The target is elongation factor 1-beta from Nitrososphaerota, possibly only one domain of it, and the binder is a nanobody, numbered here sequentially along its chain.

Target sequence: MAKVLMLIRVMPSDETVDLDGLVDKISKGLPEGIELRESKREPIAFGAESLLMAFTMPDEEGHAYALEEYLRSFPEIQEFVTEFVTRI
Starting binder sequence: EVQLVESGGGLVEAGGSLRLSCVASGLTFRIPLLAWFRQVPGQEREFVSHILRRVPYSYYADSVKGRFTISRDNAKNAMYLQMNELKPDDTAVYYCAATTRSSLDDVSDEEGYFWGQGTQVTVSS

Predicted structure:
Amino acid sequence: MAKVLMLIRVMPSDETVDLDGLVDKISKGLPEGIELRESKREPIAFGAESLLMAFTMPDEEGHAYALEEYLRSFPEIQEFVTEFVTRI
Amino acid sequence: EVQLVESGGGLVEAGGSLRLSCVASGLTFRIPLLAWFRQVPGQEREFVSHILRRVPYSYYADSVKGRFTISRDNAKNAMYLQMNELKPDDTAVYYCAATTRSSLDDVSDEEGYFWGQGTQVTVSS
């Protein structure tokens, strides 16, 4: 079955956000078919950290949009950027 | 520029193990993904495995899943492929590959990669 891998950088709304807790929240509510495969904290600037998150989903219309709309629902997320996409 | 040098190939009996290494130099680019491919003469290169450089996500072709393990060592700019339970069908030239693109149409396509020169793996029955 063809799947898509998306690597997304998630920037928290401020430095008080519990990034481990955010990963847990994101993981538990993922839209059907979408899996969080790995995540990692990454420093960006001035002591701030972001999350790099690798998601997989079926290579079908709508999954990437559903993931993006899901991530937009989190007040803990200031913004997110897709850094790498490929069919696997 | 990016240079990839493979090593660790050789002749091994079926059921045996080999560990391939790939040392990368010229990594002035942010390279999102490193991969192993293999090729039997007269056939197209076949995807074996890849690993993301910044997140410890890895992926395997079905034919090698459970027998091969990809890993990396960022301090050495190196990637490894531990190959266990080798079969005669695993005989091929193995290539290290890297991409500088932020998007690939398909990880198994040869387009979009920089390639090493390859290392021969021969599995005797």

Every structure and every ranking below comes from a computational model judging predicted interfaces; nothing has been measured.

The first step makes one change, S102→K, in the binder's CDR3. In the starting design, S102 pairs backbone to backbone with the target's V85, and its small side chain has no listed contact. The new design ranks better and becomes the parent. K102 keeps the backbone pairing. Elsewhere, binder T99 now touches target F84 and D106 touches R87, while binder Y57 loses A54 and R72 comes near the like-charged K40. The lysine side chain has no listed contact of its own, so the contacts only partly explain the gain.

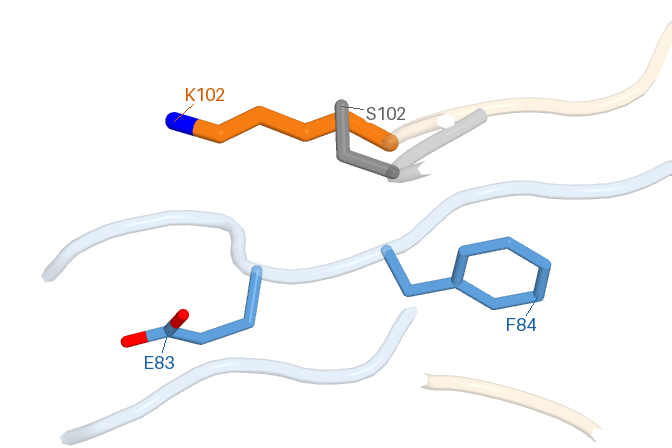
Close-up of S102→K near target residues E83 and F84, with the old side chain in gray, the new one in orange and the target in blue. Throughout, dashed lines are the polar contacts of just the one model drawn; the text follows the consensus of the predictions, so the two can differ.

The second step changes R54→K in CDR2. In the parent, R54 forms salt bridges with target E42 and E83 and lies against L52, though it also sits close to the like-charged R9. The change ranks far worse, and the parent stays. The model finds no dependable placement for K54. Both side chains are positively charged, so charge alone is not enough here; arginine's larger, flatter charged group probably serves two acids better than lysine's compact one.

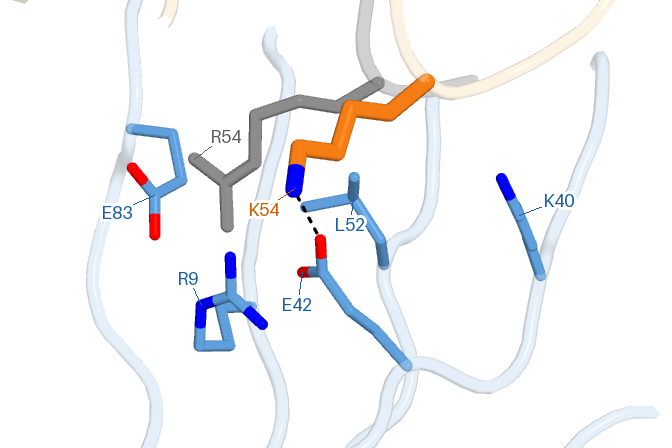
Close-up of R54→K with target residues R9, K40, E42, L52 and E83.

The third step combines R54→V, V55→P and Y57→N in CDR2 with L104→G in CDR3. In the parent, R54 holds E42 and E83, V55 rests on target L7, E38 and L52, and Y57 covers L5, R37 and E38. L104 sits on F84, pairs backbone to backbone with V85 and has a backbone hydrogen bond to T86. The combination is far inferior by the score, so the parent is kept. None of the four new residues is placed with confidence. The set removes a charge, an aromatic ring and a greasy side chain together, which plausibly weakens the predicted interface, but the share of each change cannot be separated.

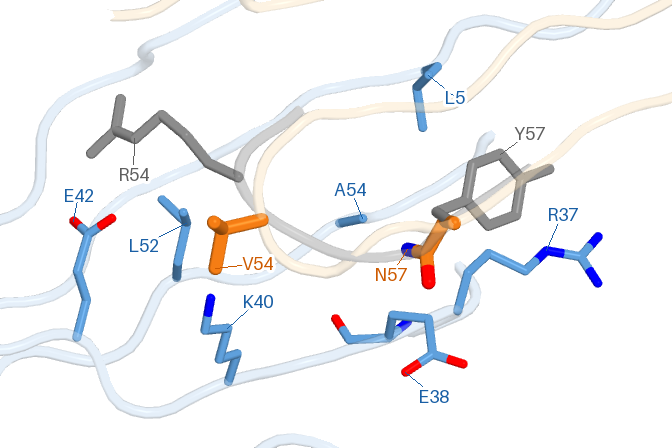
Close-up of Y57→N and R54→V, with the variant laid onto the earlier design's pose, near target residues L5, R37, E38, K40, E42, L52 and A54.

The fourth step changes S103→E in CDR3, beside the K102 carried forward from the first step. S103 is a small polar residue resting against target V85. The new version ranks better and becomes the parent, now carrying K102 and E103. E103 still rests against V85, and no other contact changes. Glutamate is longer and negatively charged, but the listed contacts do not show why that should help.

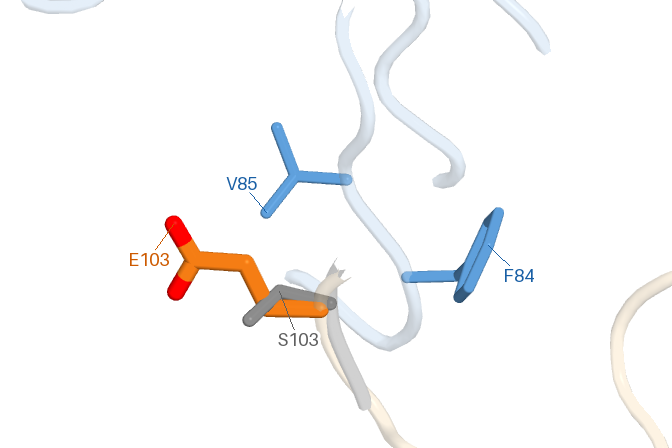
Close-up of S103→E with target residues F84 and V85.

The fifth step joins V55→H in CDR2 with E103→F, L104→V and V107→Y in CDR3. V55 touches target L7, E38 and L52; E103 lies on V85; L104 covers F84 and bonds through its backbone to V85 and T86. V107 rests on I88 and makes backbone hydrogen bonds to T86 and R87. By the score the design is far inferior, and the parent remains. All four replacements lack a trustworthy position. Two of them put larger aromatic rings into CDR3, and crowding is a possible cause, though the changes cannot be told apart.

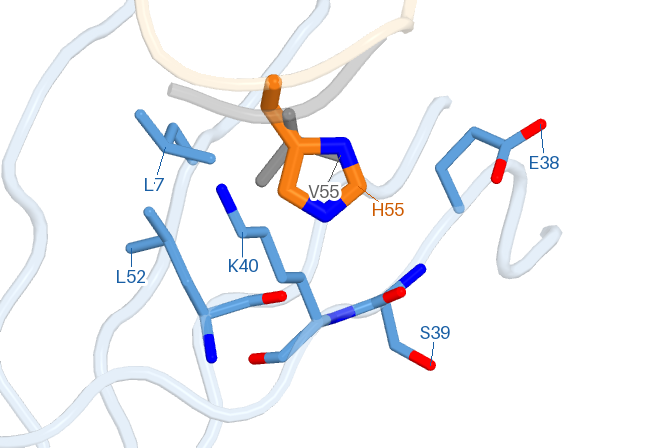
Close-up of V55→H, with the variant laid onto the earlier design's pose, near target residues L7, E38, S39, K40 and L52.

The sixth step makes the single change L104→I. L104 is the CDR3 leucine that covers target F84 while its backbone bonds to V85 and T86. This ranks far worse, so the parent does not change. Yet I104 keeps all of those contacts and also touches T86; the only listed loss is between binder V55 and target E38. Leucine and isoleucine match in size and polarity, which leaves side-chain shape as the likely difference, and the contacts do not show how it matters.

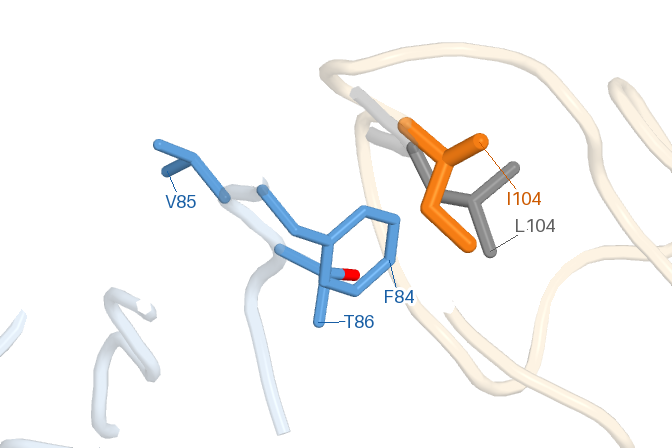
Close-up of L104→I with target residues F84, V85 and T86.

The seventh step changes D106→E, also in CDR3, where D106 lies against the target's R87. The variant is far inferior by the score and the parent holds its place. E106 has no confident position. The negative charge is unchanged and the side chain is only slightly longer, so the site seems sensitive to length as well as to charge.

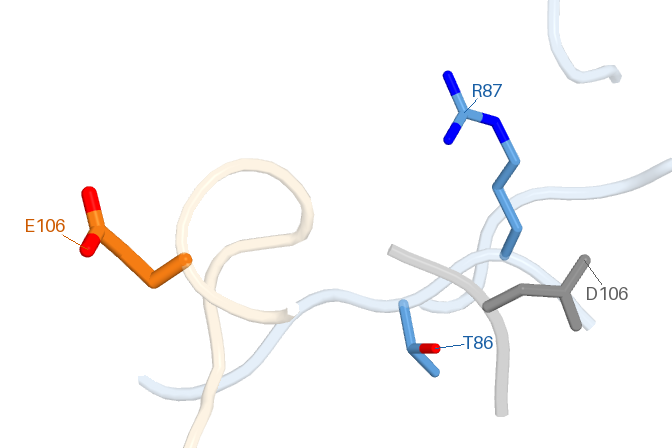
Close-up of D106→E, with the variant laid onto the earlier design's pose, near target residues T86 and R87.

The eighth step brings together Y57→F and Y59→N in CDR2 with R101→G and K102→R in CDR3. Y57 touches target L5, R37, E38 and T56, and Y59 rests on I88. R101 makes only marginal contact with F84, while K102 contributes its backbone pairing with V85. The result ranks far worse, leaving the parent in place. No reliable pose emerges for any of the four. Y57→F removes a polar hydroxyl and Y59→N removes a ring, either of which could matter, but the set does not isolate a cause.

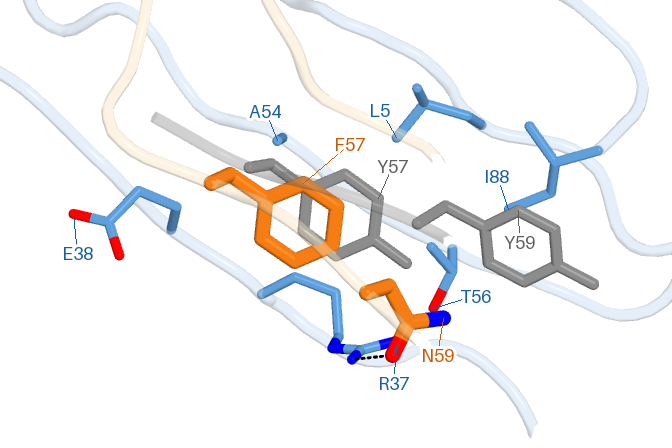
Close-up of Y57→F and Y59→N with target residues L5, R37, E38, A54, T56 and I88.

The ninth step changes L33→I in CDR1, where L33 sits against the target's F84. The parent survives, because the new version is far inferior by the score. The model no longer places residue 33 with confidence. Isoleucine is as greasy and as large as leucine but branches next to the backbone, so shape against F84 is the probable issue.

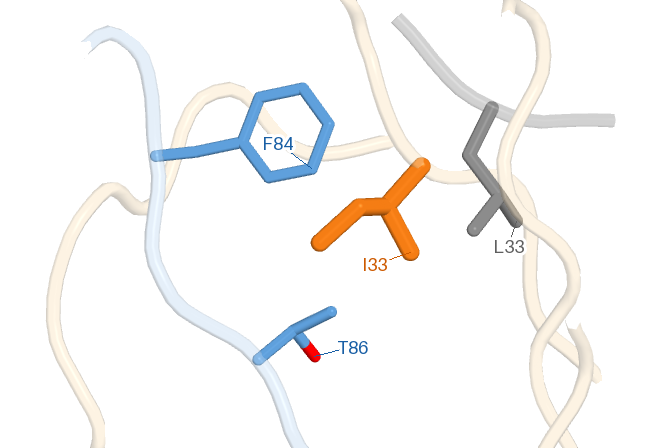
Close-up of L33→I with target residues F84 and T86.

The tenth step applies the same kind of swap in CDR2, L52→I. L52 lies on target L5 and F84. The change ranks worse, though not drastically, and is not carried forward. I52 keeps both contacts and adds L7, so the contact list gives no reason for the drop. A modest cost from the altered side-chain shape is possible.

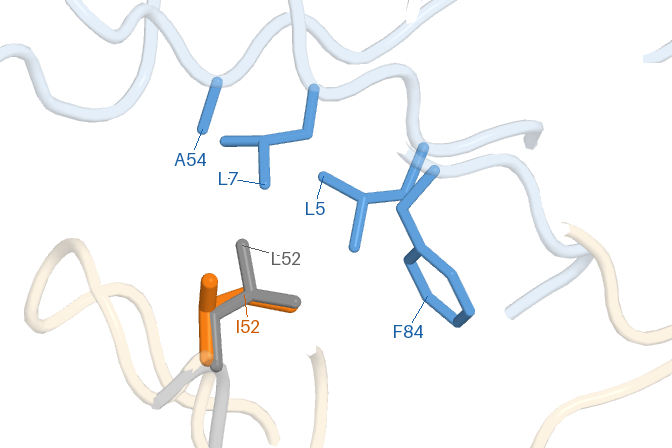
Close-up of L52→I with target residues L5, L7, A54 and F84.

The eleventh step combines T28→V in CDR1, V55→I and Y59→A in CDR2, and K102→R in CDR3. T28 has no steady contact with the target. V55 touches target L7, E38 and L52, Y59 rests on I88, and K102 pairs through its backbone with V85. The combination is superior by the score and becomes the parent, with all four changes carried forward. I55 now touches E38, S39, K40 and L52, giving up L7. R102 keeps the backbone pairing, A59 loses I88, and V28 still has no steady contact. The larger greasy side chain at 55 may help, but the four changes came together and none can claim the gain.

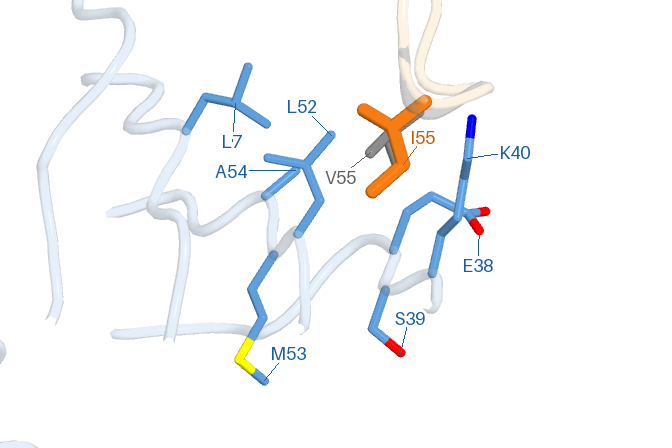
Close-up of V55→I with target residues L7, E38, S39, K40, L52, M53 and A54.

The twelfth step makes four changes to this parent: R54→M and Y57→T in CDR2, and E103→W and D105→W in CDR3. R54 bridges E42 and E83, and its backbone bonds to K40. Y57 covers L5, R37 and E38; E103 touches V85; D105 forms a salt bridge and a backbone hydrogen bond with target R87. The outcome ranks far worse, and the parent stays. The whole pose shifts. M54 gains greasy contacts, including L7 and L52, and W105 lies on V4, V85 and R87, but T57 keeps only a slight touch on R37. R102 now reaches E83 and bonds to the backbone of T82. Loss of the charge pairs at 54 and 105 is a reasonable suspect, though not an isolated one.

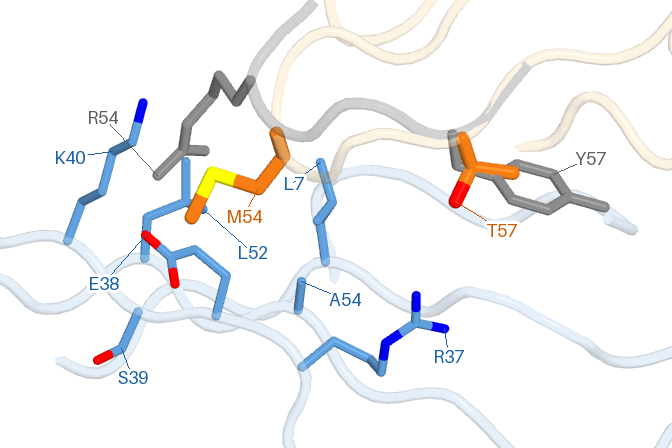
Close-up of R54→M and Y57→T, with the old binder laid onto the new pose, near target residues L7, R37, E38, S39, K40, L52 and A54.

The thirteenth step changes I55→W in CDR2. I55 lies across target E38, S39, K40 and L52. The tryptophan version is far inferior by the score, and the parent is retained. W55 gets no confident placement. Its much larger ring system probably asks for more room than this site offers.

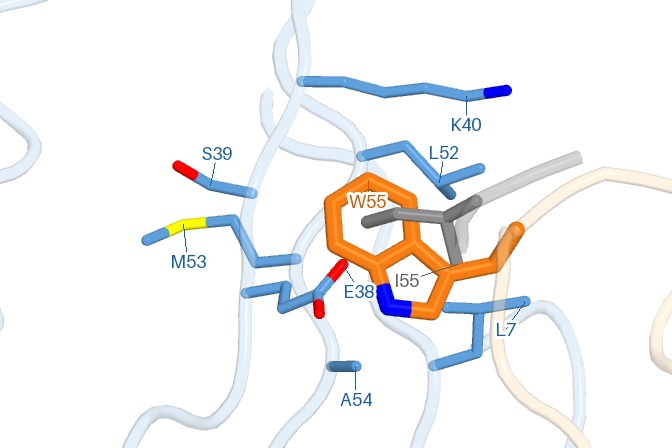
Close-up of I55→W with target residues L7, E38, S39, K40, L52, M53 and A54.

The fourteenth step returns to CDR1 with L33→V, again at the leucine resting on F84. The variant ranks worse, so the parent is unchanged. V33 still touches F84, and nearby D105 gains a backbone pairing with R87 while V107 touches T86, but T99 loses F84. Valine is smaller than leucine and, like isoleucine, branches next to the backbone, so it may fit F84 less well.

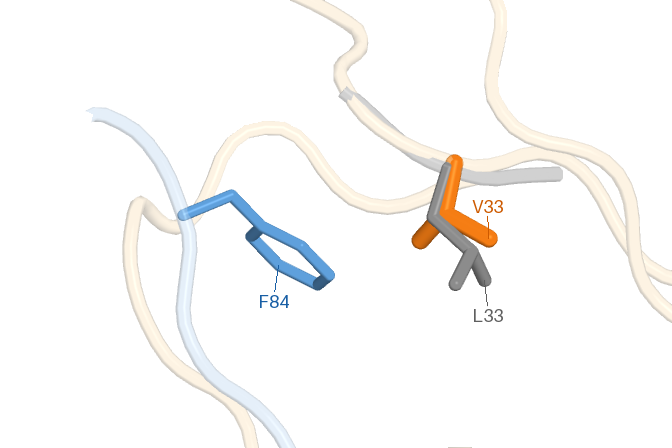
Close-up of L33→V with target residue F84.

The fifteenth step changes V107→F in CDR3. V107 rests on target I88, with backbone hydrogen bonds to T86 and R87. The change proves far inferior by the score, and the parent goes on unaltered. F107 keeps the backbone bonds and I88, and adds R87; L104 also touches T86. However, D105 loses its salt bridge with R87. The bulky ring may disturb that charge pair, which would offset the added contact.

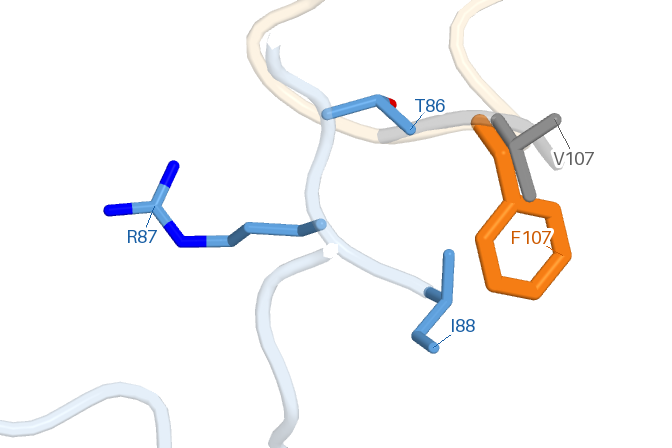
Close-up of V107→F with target residues T86, R87 and I88.

The sixteenth step combines I55→V in CDR2 with R102→K, L104→I and E111→D in CDR3. I55 touches E38, S39, K40 and L52; R102 and L104 pair through their backbones with V85, and L104 also covers F84. E111 has no steady target contact. This set ranks far worse, and the parent is kept. None of the four is placed reliably. L104→I also ranked far worse when tried alone, so it is a likely contributor, while V55 and K102 both belonged to an earlier parent.

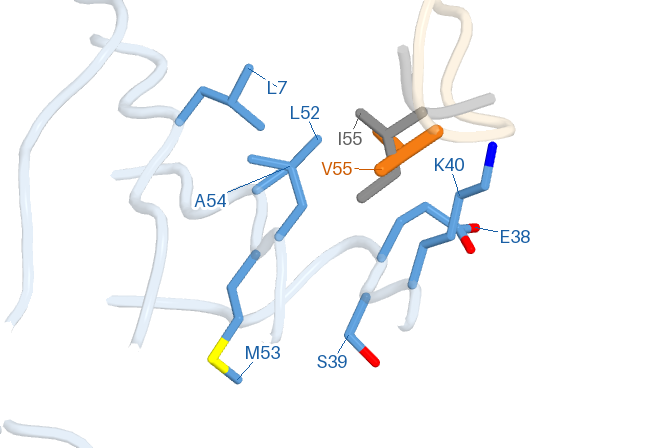
Close-up of I55→V with target residues L7, E38, S39, K40, L52, M53 and A54.

The best design overall is therefore the one from the eleventh step, carrying T28→V, V55→I, Y59→A, S102→R and S103→E. It ranks far better than the starting design, and its predicted interface is confident.

Final binder sequence: EVQLVESGGGLVEAGGSLRLSCVASGLVFRIPLLAWFRQVPGQEREFVSHILRRIPYSAYADSVKGRFTISRDNAKNAMYLQMNELKPDDTAVYYCAATTRRELDDVSDEEGYFWGQGTQVTVSS

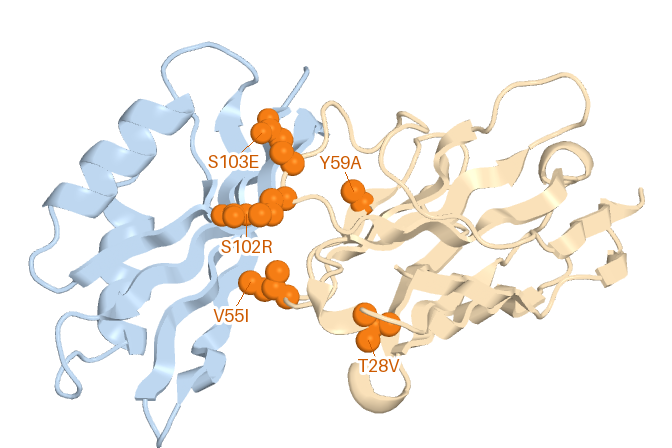
The whole final complex, with the target in pale blue, the binder in pale orange and the side chains that differ from the start as orange spheres.

The predictions favor a binder that matches this target's mix of greasy and charged residues. Around target F84, they favor leucine at binder positions 33, 52 and 104: isoleucine ranks lower at each when tried alone, as does valine at 33. Position 54 favors arginine, facing E42 and E83; lysine alone ranks far worse, and valine and methionine appear only in losing sets. Around target R87, aspartate is favored at 106, where glutamate fails alone, and probably at 105, where the only replacement came within a set.

Position 55 suits a mid-sized greasy side chain, valine or isoleucine, while tryptophan is too much. Position 107 favors valine over phenylalanine. Y57 is probably worth keeping, since every set that replaced it lost, but it was never tested alone. Y59 looks dispensable, since alanine sits there in the best design. At 102, where the backbone pairs with V85, lysine and arginine both appear in improved designs, and glutamate is favored at 103. What to avoid is extra bulk at 55 and 107, loss of the charges facing E42, E83 and R87, and the assumption that a similar residue, or a longer list of contacts, will do as well.